Interviewer: The target is a type 12 methyltransferase from Kangiellaceae.

Target sequence: MNGFTRYALKNLKSTGSIAPSSRFLAKKIAKSIPPTAKTLIELGAGDGVITRHLLATMNPDAQLTAYELSDQLLPLLQGIQHPGFSINNHSALELTNDFAADSVDFVLSCLPIALFDEKMKRDLLQQIHQVLSPNGLFVQYQYLPKDRKLIREYFPETKSKWTALNIPPSFVYIAKPAK

Starting minibinder: MTEIELAGMRFALVLVQNGIMPDKDAFEATQKIKDRTAGKSRKEATEIMEGVFAEWFRENGKADMIPE

Computed backbone of the complex, before any changes:
Amino acid sequence: MNGFTRYALKNLKSTGSIAPSSRFLAKKIAKSIPPTAKTLIELGAGDGVITRHLLATMNPDAQLTAYELSDQLLPLLQGIQHPGFSINNHSALELTNDFAADSVDFVLSCLPIALFDEKMKRDLLQQIHQVLSPNGLFVQYQYLPKDRKLIREYFPETKSKWTALNIPPSFVYIAKPAK
Amino acid sequence: MTEIELAGMRFALVLVQNGIMPDKDAFEATQKIKDRTAGKSRKEATEIMEGVFAEWFRENGKADMIPE
């Protein structure tokens, strides 16, 4: 027997519950945007589902820059027409080349950092911390309940949440810089 | 299956696939959720399901994975 994985996939497939991310998750993440935020970043924008909700929720004069490395996903993001939206089709590890220190109000990361090696995790977190303004907010969305200690090393005021009502279920870290 | 049971099963699957939770424990968690959420409101069932995983994290040296 393939154990729990086979059992779970059979049951989830028969109910159509395998499909990734819902609009409810995207709305919940977007509610984390600080009311005064003007400069927003999304790391790992993917197909733009969360991106569209960020754009709908942010202040009308705010700017959102989405990072997505995949050339296959880029056309989906380019289809988004919004005056405050721009796309960086290069690595999120170049973040400090694109933004000045203390200049960003909100960073959402949907990058699978649990799969990164230690050096990449630290490099990314250091760069996010550097560009984030003192009153800014970093939100990390991921499937794995990992890296809370590491995130708190850069963001001592980190709260963690999970919710099993999303499909798929997720961990959300909500981090403030201590600067 | 209820929405809460499905959500719990999906979460257990993520934990199993990433080597965090053994198969046996995932089956037990799914059964606990089914048994304990029968007849509960959506809010109560959600808290119970999250409690099942928090209990498991605590008992298995993974309390740092429990949300605050």

Designer: Structures and outcomes alike are computed: a prediction, not an assay, decides each verdict.

Interviewer: Would you keep or drop A63S in the binder?

Designer: Either way; predicted binding doesn't shift, so the start remains the working design. Alanine and serine at this loop position both merely graze target Arg148.

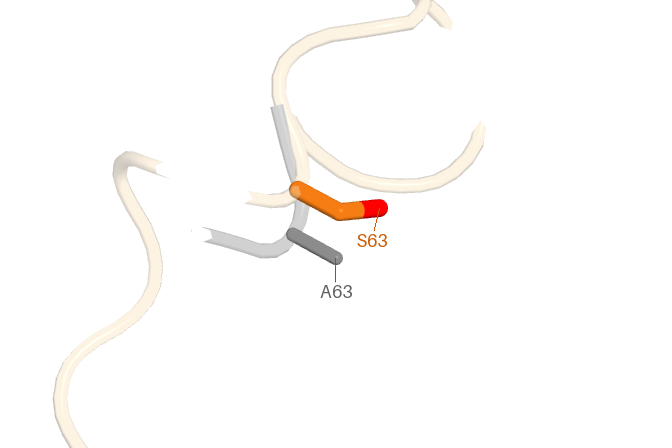
A63S, with no target residue near enough to draw; close-ups show old side chains gray, new ones orange and target residues blue. Each close-up shows one of several predicted models, with close polar atoms joined by dashes; the discussion ignores those that don't recur across predictions.

Interviewer: How does I4V with A12K compare?

Designer: It falls short in predicted affinity. In the first helix, binder Ile4 rests on target Leu165, and binder Ala12 on target Phe4. The variant has no reliable pose. A long, charged lysine may suit that ring poorly, but neither change is isolated.

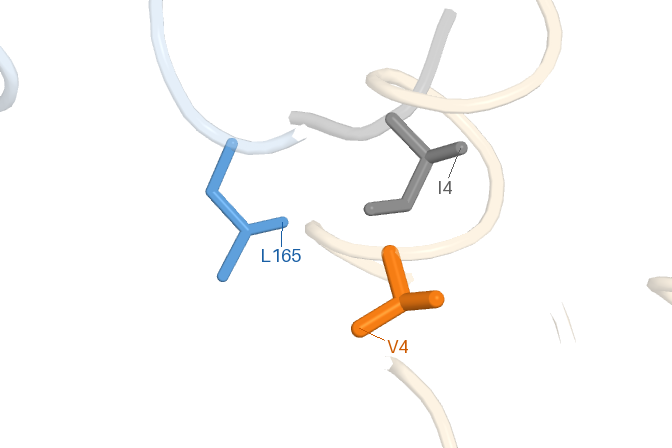
I4V beside target Leu165.

Interviewer: Claim: L6K with K62M makes a better binder. Agree?

Designer: Agree, it is predicted to bind better, and both changes join the working design. Binder position 6 shifts from target Thr15 to Leu12, which lysine's hydrocarbon stem could suit. Binder Met62 brushes target Arg148, where lysine had no steady contact. Other contacts come and go, so neither change gets sole credit.

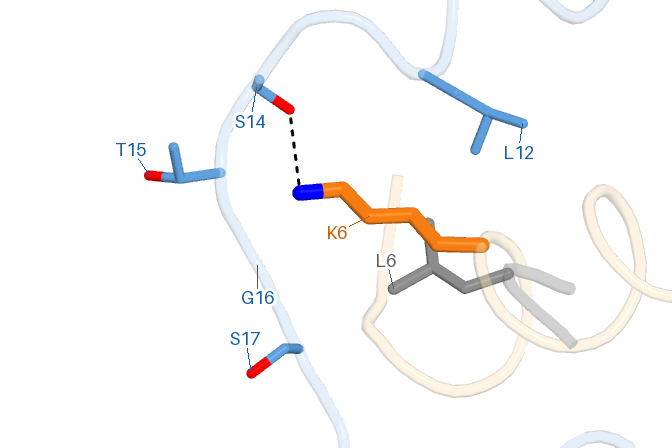
L6K near target Leu12, Ser14 and Thr15.

Interviewer: Keep or drop F57V?

Designer: Drop it; predicted binding suffers. Phe57, in the binder's third helix, lies against target Trp162. Valine probably cannot cover that broad ring, though the variant's placement is uncertain.

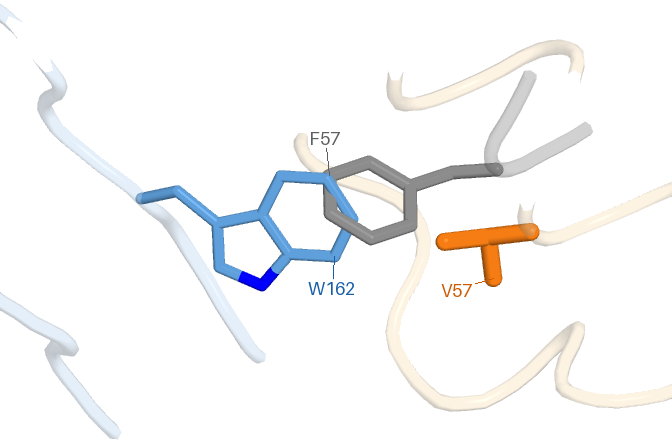
F57V beside target Trp162.

Interviewer: How does T46F compare with the working design?

Designer: Its modelled affinity is lower. In the binder's third helix, threonine scarcely reaches target Leu165, while phenylalanine covers both that residue and target Ala164. However, binder Phe11 loses target Ala164, and binder Glu3 loses target Ile18. The bulk may unsettle existing packing, despite gains elsewhere.

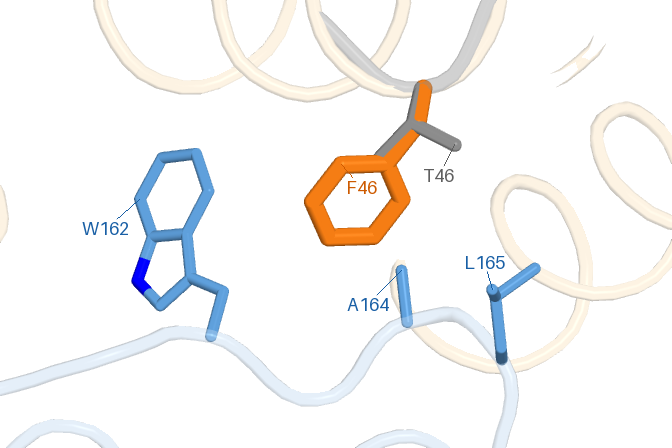
T46F with target Trp162, Ala164 and Leu165, the old binder laid onto the new pose.

Interviewer: Claim: D64T improves binding. Agree?

Designer: Disagree; it is predicted to bind worse. Binder Asp64, in a loop, forms salt bridges with target Arg148 and Arg152 and a backbone hydrogen bond with target Ser160. Losing the charge plausibly hurts, but there is no dependable pose to inspect.

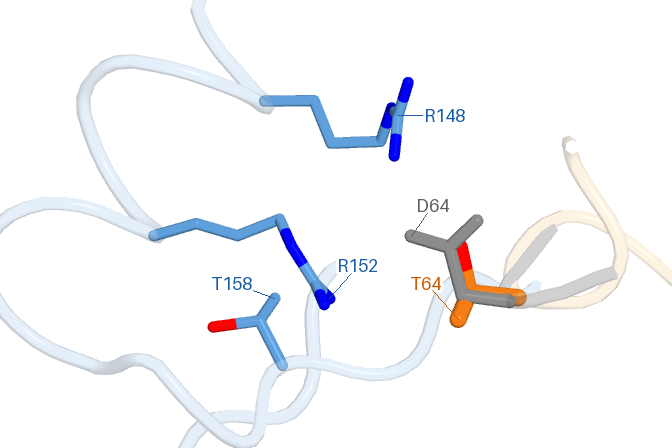
D64T laid onto the earlier pose, with target Arg148, Arg152 and Thr158.

Interviewer: Would you keep F27N?

Designer: No; computed binding weakens. Phe27, in the binder's second helix, nestles against target Gly3, Phe4 and Tyr7. Small, polar asparagine seems a poor match for this aromatic patch, although the variant cannot be placed confidently.

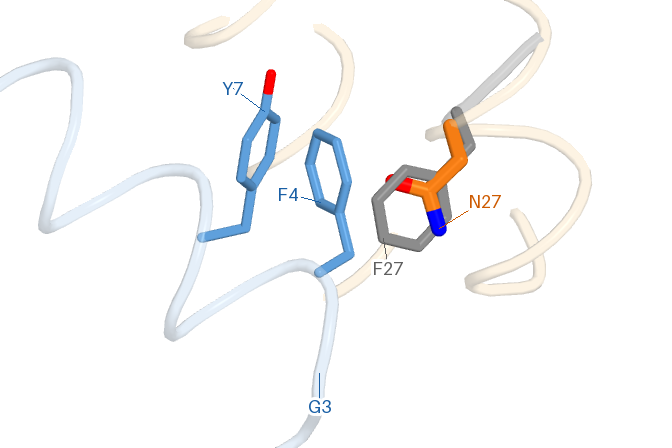
F27N with target Gly3, Phe4 and Tyr7.

Interviewer: How does I66E measure up?

Designer: It far outperforms the working design in predicted affinity and is carried forward. Binder Ile66 only skims target Ser160. Glutamate pairs its backbone with target Ser160 and Trp162 and forms a salt bridge with target Lys161. The matching charge may help settle the binder's tail along this strand, and neighbouring binder Asp64 and Met65 also gain contacts.

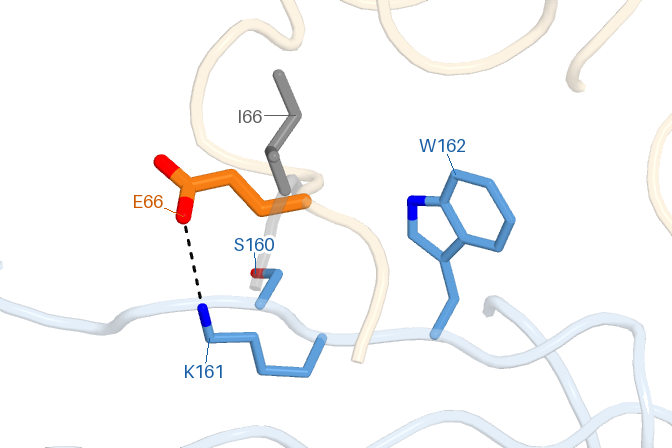
I66E with target Ser160, Lys161 and Trp162.

Interviewer: Claim: R10V binds better. Agree?

Designer: Disagree; predicted binding is far worse. Arg10, in the binder's first helix, leans on target Leu12 and Ile167. Valine keeps the former but trades the latter for target Pro169. Arginine's long reach may matter on this nonpolar surface.

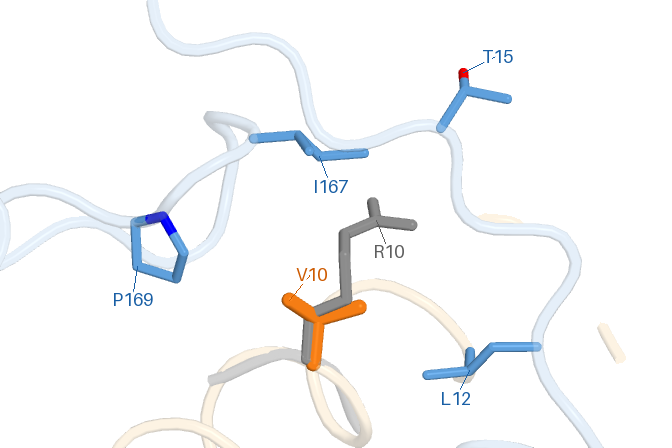
R10V with target Leu12, Ile167 and Pro169.

Interviewer: Keep or drop F27S with D64E?

Designer: Drop it; expected binding suffers. Binder Ser27 gives up target Gly3 and Tyr7 and hardly reaches target Phe4. Binder Glu64 keeps the salt bridge to target Arg148 but loses target Arg152 and Ser160. Either the missing ring or the longer acid could be responsible.

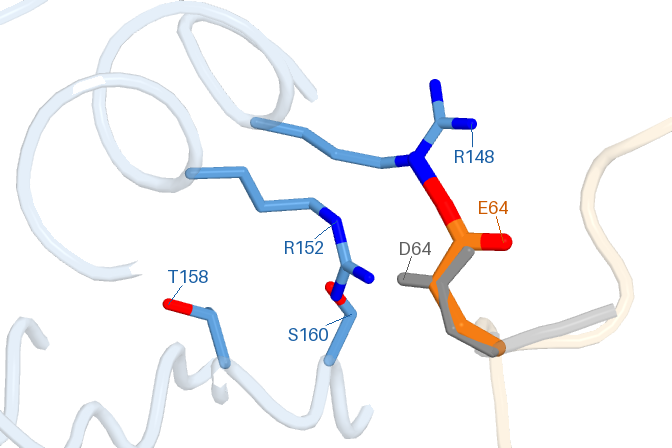
D64E with target Arg148, Arg152 and Ser160.

Interviewer: How does A54S compare?

Designer: It closely matches the working design in predicted affinity and isn't adopted. Either small side chain in the binder's third helix just brushes target Trp162.

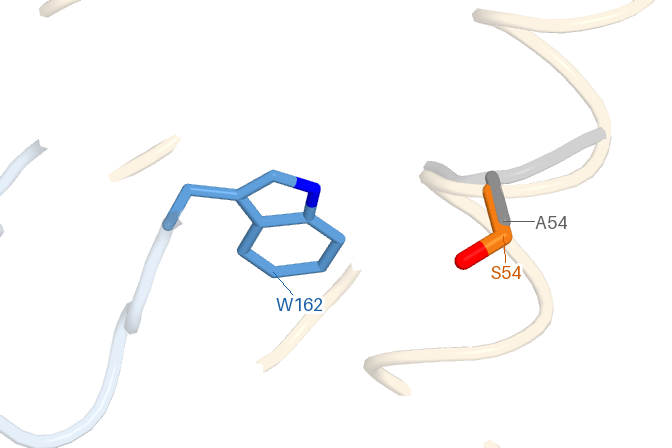
A54S beside target Trp162.

Interviewer: Claim: R10A with L13F is an improvement. Agree?

Designer: Disagree; modelled binding is far worse. Binder Ala10 loses target Ile167 and only grazes target Leu12 and Pro169. Binder Phe13 retains leucine's contacts with target Thr5 and Ala8 and adds target Leu9. Given R10V, I suspect the lost arginine, but the changes aren't separated.

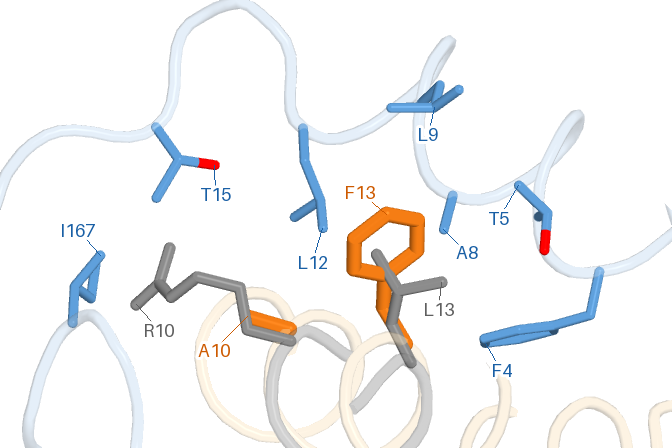
L13F and R10A with target Thr5, Ala8, Leu9, Leu12 and Ile167.

Interviewer: Would you keep E66I with E68I?

Designer: No; predicted binding suffers greatly. Both binder positions keep their backbone hydrogen bonds, but their salt bridges, to target Lys161 and Lys28 respectively, give way to simple packing. Binder Ile68 also spreads onto target Lys161 and Trp162, while some packing elsewhere disappears. Either lost charge could matter.

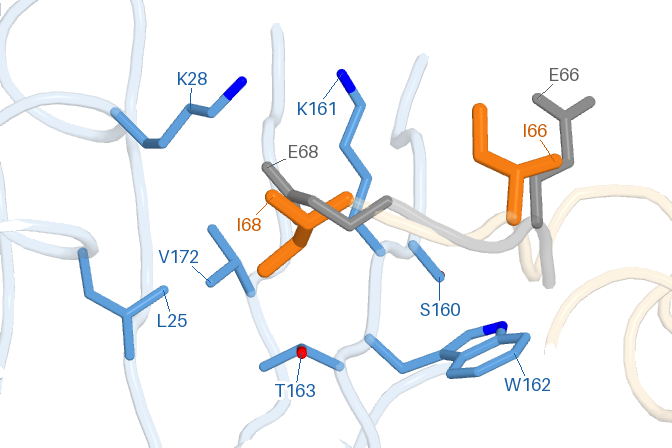
E68I and E66I with target Lys28, Ser160, Lys161, Trp162 and Thr163.

Interviewer: Where does D23L stand?

Designer: About level in predicted affinity, so aspartate stays. Asp23, in the binder's second helix, touches target Gly3 and Phe4 and hydrogen-bonds to the latter's backbone. Leucine makes no lasting contact, and binder Met1 and Met9 lose some packing too. The contacts don't explain this tolerance.

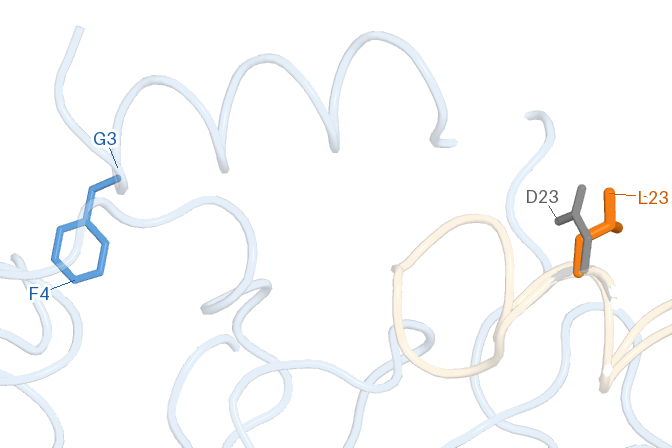
D23L with target Gly3 and Phe4.

Interviewer: Claim: F11Y with F27M binds better. Agree?

Designer: Disagree; it is computed to bind far worse. In the first helix, binder Tyr11 keeps phenylalanine's contacts with target Trp162, Ala164, Pro169 and Phe171. Binder Met27 holds target Phe4 and Tyr7 but loses target Gly3. A hydroxyl in nonpolar surroundings could be costly, as could the missing ring.

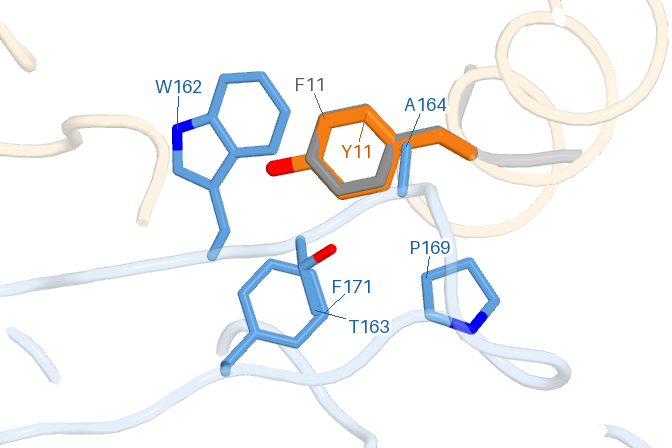
F11Y with target Trp162, Ala164, Pro169 and Phe171.

Interviewer: Keep or drop E68I alone?

Designer: Keep it; predicted binding improves, making this the working design. The binder's last residue gives up its salt bridge to target Lys28. It retains its contact with target Thr163 and backbone bond to target Trp162, and now also lies against target Lys161 and Trp162. That broader packing may outweigh the lost charge.

This variant differs from E66I with E68I only at binder position 66, so that pair's large predicted loss points to removing Glu66.

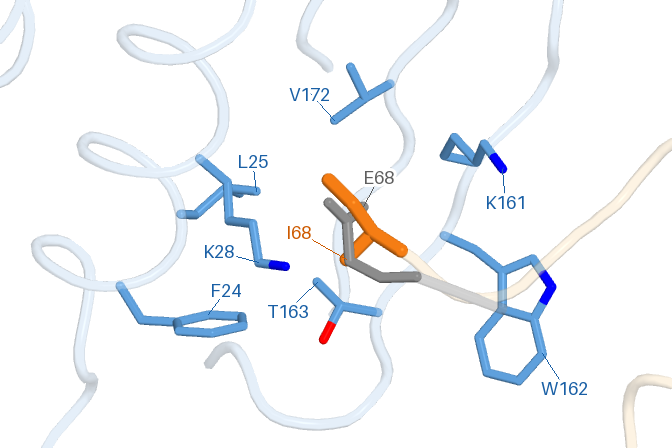
E68I with target Lys28, Lys161, Trp162 and Thr163.

Interviewer: Which design is best overall?

Designer: The one carrying L6K, K62M, I66E and E68I. It is predicted to bind far better than the start, with a confidently modelled interface.

Final sequence: MTEIEKAGMRFALVLVQNGIMPDKDAFEATQKIKDRTAGKSRKEATEIMEGVFAEWFRENGMADMEPI

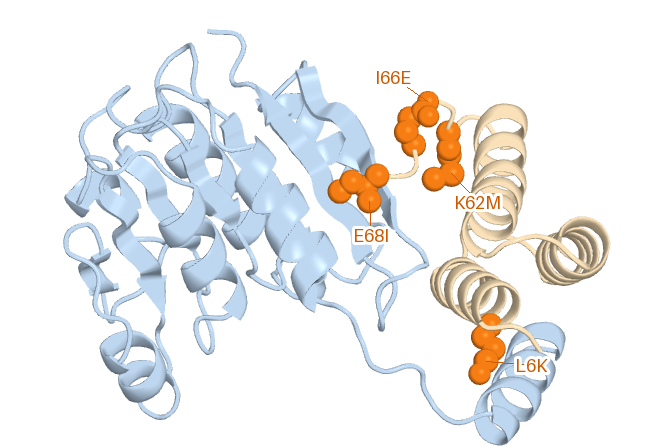
The final complex, with the target pale blue, the binder pale orange and side chains that differ from the start as orange spheres.

Interviewer: What does this target want from a binder?

Designer: The predictions favor nonpolar packing on two patches. Around target Trp162, binder Phe11, Phe53 and Phe57 supply aromatic rings. At target Phe4 and Tyr7, binder Phe27 does the same, with small binder Ala12 also against target Phe4. Binder position 10 does best with long arginine, reaching target Leu12 and Ile167. Binder Lys6 and Met62 are supported only as a pair.

They also favor a tail paired along the target strand from Ser160 to Trp162. On the binder, that means aspartate at 64 facing target Arg148 and Arg152, glutamate at 66, and hydrophobic isoleucine at 68. Isoleucine at 66 can make the same backbone bonds, so glutamate's advantage may be its charge near target Lys161, though that salt bridge isn't a clear feature of the final model.

The predictions argue against shrinking binder Arg10, Phe27 or Phe57, removing the charge at binder 64 or 66, or putting a bulky ring at binder 46. A12K, F11Y, L13F and D64E appear only in losing pairs, so their individual effects remain uncertain.